# Mutating a minibinder against a MaoC-like domain-containing protein

The starting design was a helical, 92-residue minibinder resting against loops and a strand of its target, a MaoC-like domain-containing protein.

Target sequence: MNTSGVFGSGFDQLEVGDGFETEFRTICDEDLTAFSDLTWDHHPLHTDPEWAAGSPFGSRIAHGMLLLSYSVGLAPIDPERVVALRGFDRVVFKRPVHIDDQISLRGKIAELRPIDDETGIARLTWTVVNQDVQTVLKANAEIIWRRAAPVPEPVYL

Starting design: DIYNEQAESVISQLYDVLEPVDYSQDEPSEEDLELVEEIESLLERLLSLIRKMEAAGSDPGAIHRHKEQIYWFGAMIADMDIEFYYEITSQL

Nothing was measured experimentally; all structures and binding effects are computational predictions. Residues belong to the binder unless labelled as the target's.

On helix 1, Y15 lay against target R95 and P96, while D16 and E19 formed salt bridges with target R95. L18, E19 and V21 made backbone hydrogen bonds to target K94, and the loop after helix 1 reached target R90, V92 and F93. Helix 3 covered target G54, P56 and F57.

## Trial 1: D16→E, Y23→F, R65→H, E68→K

D16 paired with target R95, Y23 met target V92 and F93, and R65 and E68 leaned on target P56. With these mutations, the starting design was predicted to remain by far the better binder. The variant could not be placed reliably, so contacts offered no explanation.

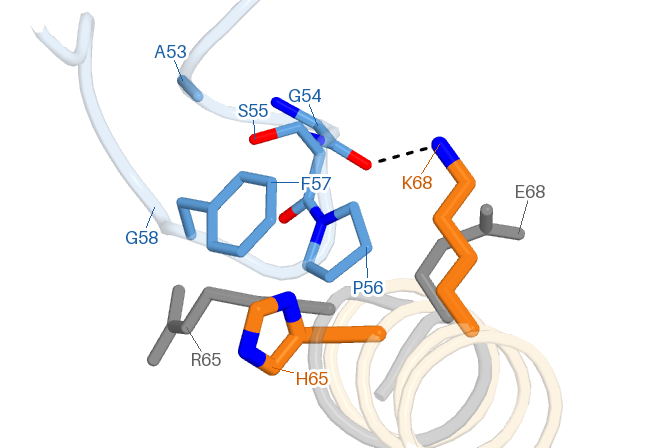
R65→H and E68→K near target P56 and F57, with old side chains gray, new ones orange and target residues blue. Each close-up shows one of several predicted models, with close polar atoms joined by dashes; the text follows the consensus of the predictions, so the two can differ.

## Trial 2: Y15→W, S24→R, M76→V

Y15 rested on target R95 and P96, loop residue S24 grazed target R90, and M76 on helix 3 grazed target F93. Judged against the running best, the mutations diminished predicted binding. W15 additionally reached target F57, but V76 made no lasting contact and R65 left target P56. R24 sat against target R90, so repulsion between positive charges may have contributed.

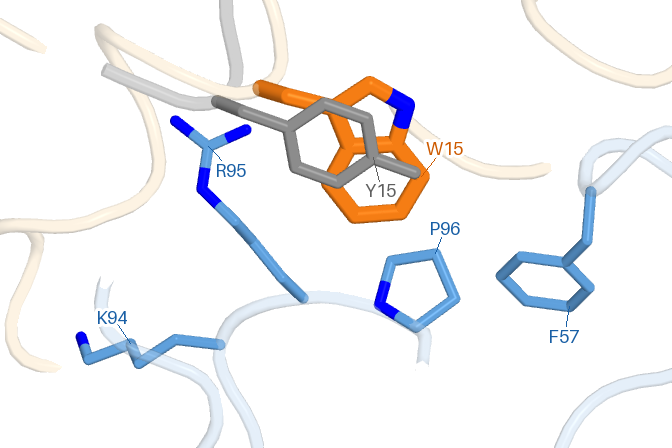
Y15→W beside target F57, R95 and P96.

## Trial 3: Y23→F, H66→R, G74→A

In the loop, Y23 touched target V92 and hydrogen-bonded to the backbone of target F93; H66 and G74 on helix 3 lacked lasting contacts. With these mutations, computed affinity rose, and the variant became the running best.

F23, lacking the hydroxyl, lost that hydrogen bond and nestled against target V92 and K94. S24 gained a backbone hydrogen bond and D26 a salt bridge, both with target R90, while R65 shifted from target P56 to G58. The loop may have settled more favorably, though no mutation was tested alone.

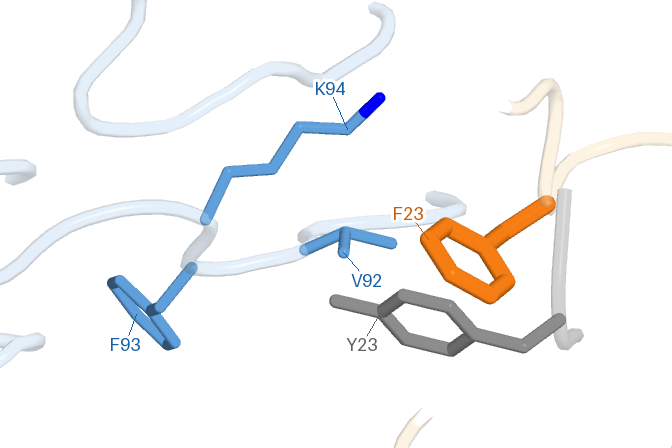
Y23→F beside target V92, F93 and K94.

## Trial 4: D16→A, E19→K, V21→T

D16 and E19 paired with target R95, E19 also engaged target Q134 and T135, and E19 and V21 hydrogen-bonded to target K94. The variant showed a large loss in predicted affinity. No dependable placement emerged; removing both acids and putting lysine near an arginine probably spoiled the charge match.

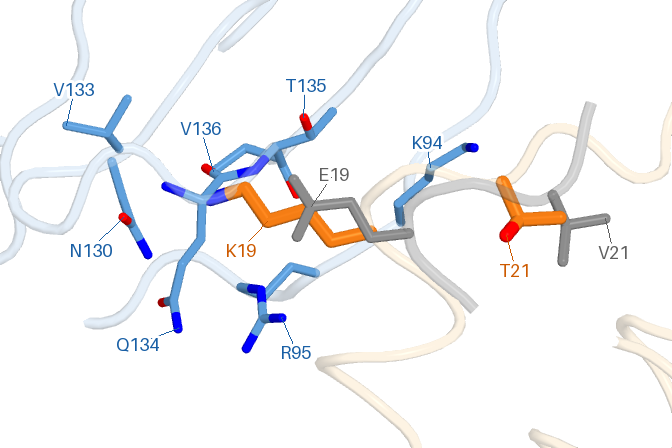
E19→K and V21→T, overlaid on the earlier design's pose, near target K94, R95 and T135.

## Trial 5: D16→E, P20→D, E68→I, W72→F

D16 paired with target R95, P20 brushed target K94, E68 touched target P56, and W72 covered target P56 and F57. Against this variant, the running best was expected to bind far better. I68 touched target S55 and P56, F72 kept tryptophan's partners, and L18 regained a backbone bond to target K94. However, E16 lost the salt bridge, D20 made no lasting contact, and H64 left target G54. These losses plausibly outweighed the gains.

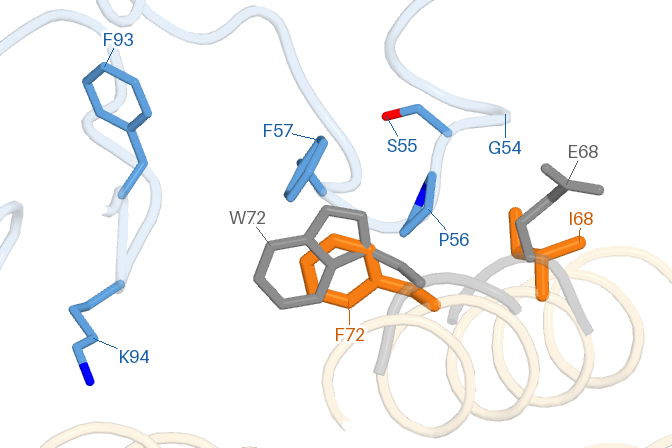
W72→F and E68→I near target S55, P56 and F57.

## Trial 6: E5→D, P20→L, E37→A

P20, ending helix 1, only brushed target K94; E5 on helix 1 and E37 on helix 2 lay outside the interface. Compared with the running best, the mutations improved modelled binding and were carried forward. L20 remained peripheral, but L18 now rested against target K94 and made a backbone hydrogen bond to it. Replacing the rigid proline may have let the helix end adjust, although its contribution was not isolated.

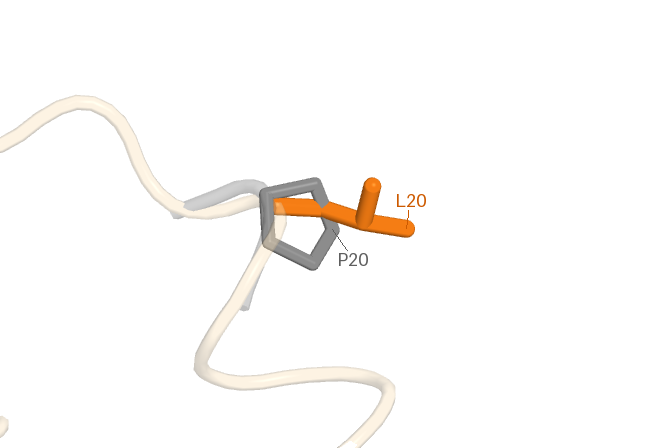
P20→L, with no target residue close enough to draw.

## Trial 7: D16→E, E19→Q, Q69→N

D16 and E19 paired with target R95, E19 also held target K94 and T135, and Q69 lay on target P56, hydrogen-bonding to its backbone. When the binder carried these mutations, predicted affinity fell.

E16 kept its salt bridge and added a hydrogen bond to target Q134. Neutral Q19 retained the bonds involving backbone but lost its salt bridge and its other contacts with target T135. The shorter N69 kept its hydrogen bond but lost its packing. The losses at 19 and 69 seemed the likeliest causes.

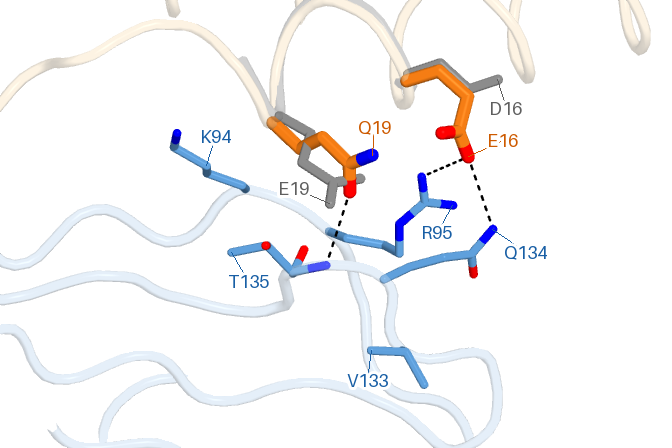
E19→Q and D16→E near target R95, Q134 and T135.

## Trial 8: V21→W, E68→L, Q69→Y

V21 made a backbone bond to target K94, while E68 and Q69 met target P56. The prediction was a steep loss in affinity. The binding arrangement was uncertain; perhaps the bulky aromatic rings crowded the interface.

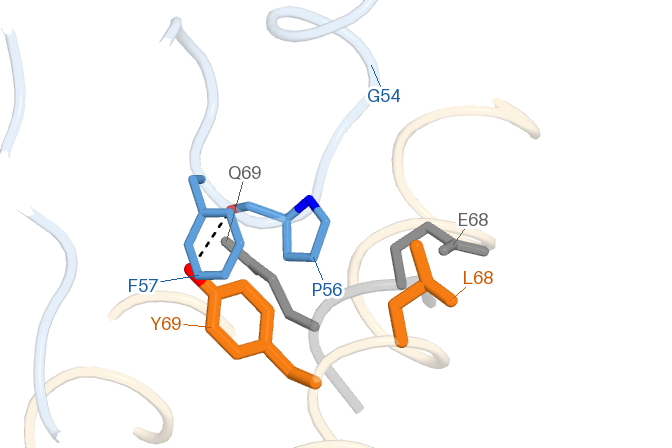
E68→L and Q69→Y near target G54, P56 and F57.

## Trial 9: I11→V, S12→V, Y71→R, A75→G

I11 and S12 on helix 1, like Y71 and A75 on helix 3, had no persistent target contacts. With these mutations, the variant was predicted to outperform the running best, and it took its place. The new residues made no persistent contacts either, leaving the gain unexplained.

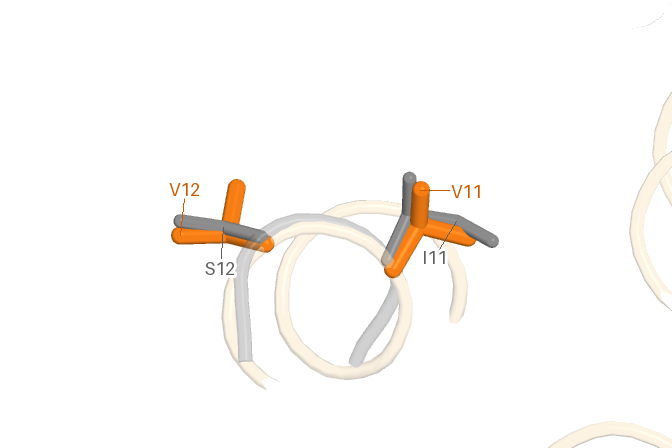
I11→V and S12→V, with no target residue near enough to show.

## Trial 10: D16→N, E19→L, V21→I

D16 and E19 paired with target R95, E19 also engaged target Q134 and T135, and E19 and V21 bonded to target K94. Relative to the running best, the mutations greatly diminished computed binding. No trustworthy placement resulted. Neither asparagine nor leucine can form a salt bridge, suggesting that losing the acids was costly even without reversing charge.

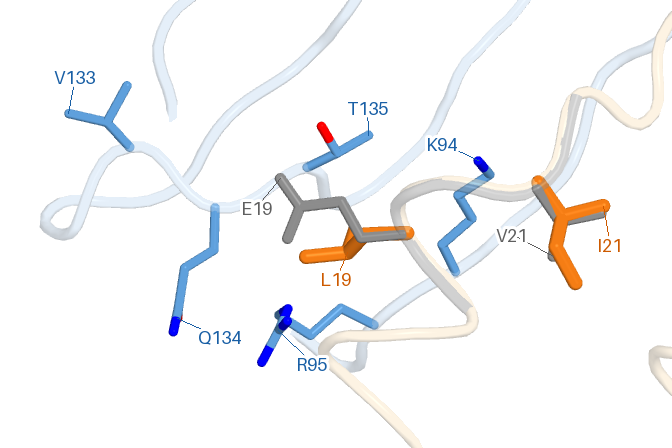
E19→L and V21→I, overlaid on the earlier design's pose, near target K94, R95 and T135.

## Trial 11: E19→Y, F23→M, Q25→P

E19 linked target K94, R95, Q134 and T135; in the loop, F23 touched target V92 and K94, and Q25 made a backbone bond to target R90. With these mutations, affinity was expected to fall sharply. The complex could not be modelled confidently. Lost charge at 19 and proline's restriction of the loop were both plausible causes.

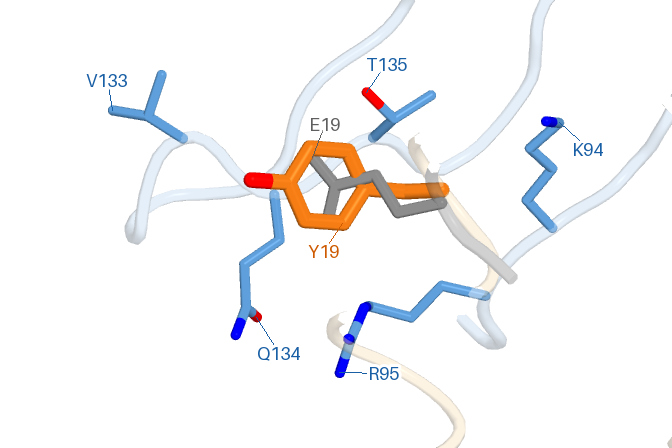
E19→Y near target K94, R95 and T135.

## Trial 12: D16→E, L18→E, E68→Y, Q69→D

D16 paired with target R95, L18 bonded to target K94, and E68 and Q69 met target P56. This variant showed a large computed loss in affinity. Its position was unresolved, though charging a hydrophobic helix position and placing aspartate near the target's backbone may both have hurt.

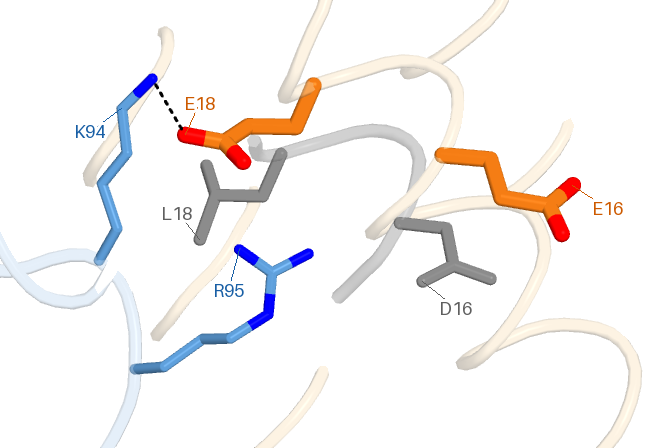
L18→E and D16→E near target K94 and R95.

## Trial 13: E38→Q, A56→Q, D79→G

E38 and A56 on helix 2 and D79 on helix 3 lay outside the interface. With these mutations, the running best was predicted to be roughly matched, and it was retained. The replacements also stayed clear of the target, consistent with little effect.

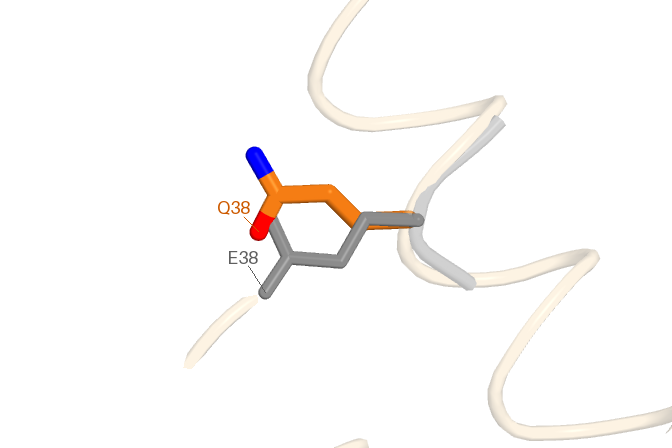
E38→Q, with no target residue within drawing range.

## Trial 14: Y15→R, E68→M, Q69→N

Y15 rested on target R95 and P96, with a backbone bond to the former; E68 and Q69 met target P56. Judged against the running best, the mutations conferred much weaker predicted binding. No reliable arrangement emerged. Arginine at 15 may have sacrificed aromatic packing while repelling target R95.

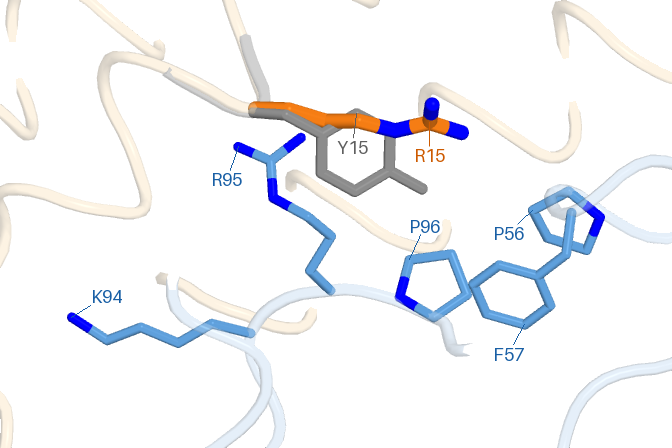
Y15→R near target F57, R95 and P96.

## Trial 15: Y15→P, D16→E, D26→R

Y15 and D16 engaged target R95, Y15 also touched target P96, and loop residue D26 paired with target R90. When the binder carried these mutations, modelled affinity dropped steeply. Its placement was doubtful; proline could have distorted helix 1, and R26 could have repelled target R90.

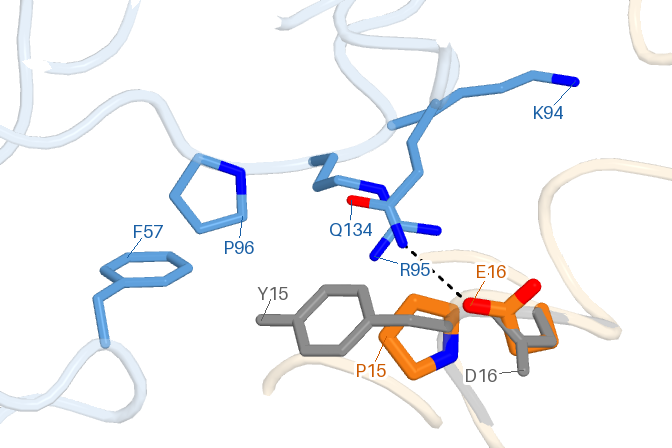
Y15→P and D16→E near target R95, P96 and Q134.

## Trial 16: N4→D, S9→A, W72→Y

N4 and S9 on helix 1 lacked lasting contacts, while W72 covered target P56 and F57. The variant showed essentially no change in predicted affinity and was not adopted. Y72 kept the same partners, and F23 gained a backbone bond to target R90. A smaller aromatic ring apparently sufficed in this combination.

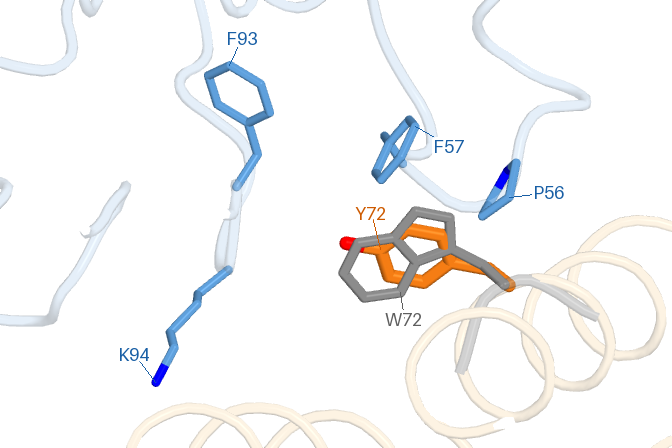
W72→Y beside target P56 and F57.

## The resulting design

The overall best came from trial 9 and was predicted to bind far better than the start. It carried E5→D, I11→V, S12→V, P20→L, Y23→F, E37→A, H66→R, Y71→R, G74→A and A75→G.

Final design: DIYNDQAESVVVQLYDVLELVDFSQDEPSEEDLELVAEIESLLERLLSLIRKMEAAGSDPGAIHRRKEQIRWFAGMIADMDIEFYYEITSQL

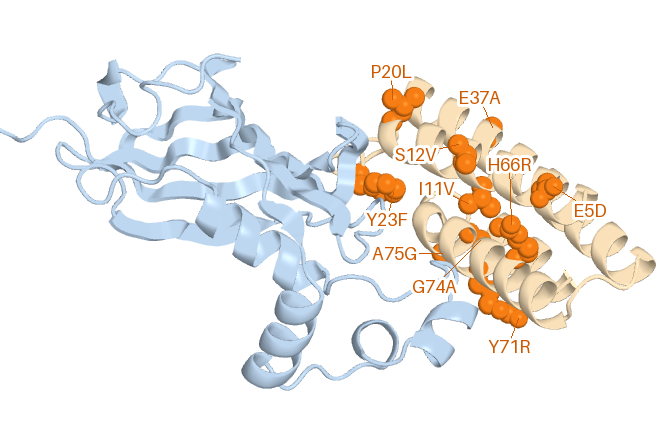
The final complex, with the target pale blue, the binder pale orange and side chains differing from the start as orange spheres.

## What this target wants from a binder

The predictions favor acids facing the target's arginines: D16 and E19 at target R95, and D26 at target R90. Glutamate at 19 also engaged target T135, and every variant replacing it fared worse. They favor an aromatic Y15 against target R95 and P96, F23 against target V92 and K94, and a backbone able to hydrogen-bond to target K94 and R90. On helix 3, the favored designs kept E68 and Q69 at target P56, with tryptophan or tyrosine at 72 over target P56 and F57.

Because mutations came in groups, these individual preferences remain inferences. The predictions argue against positive charges near target R90 or R95, proline at 15 or 25, and bulky rings at 21 or 69. They favor preserving the charge pairs while adjusting the loop and positions outside the interface.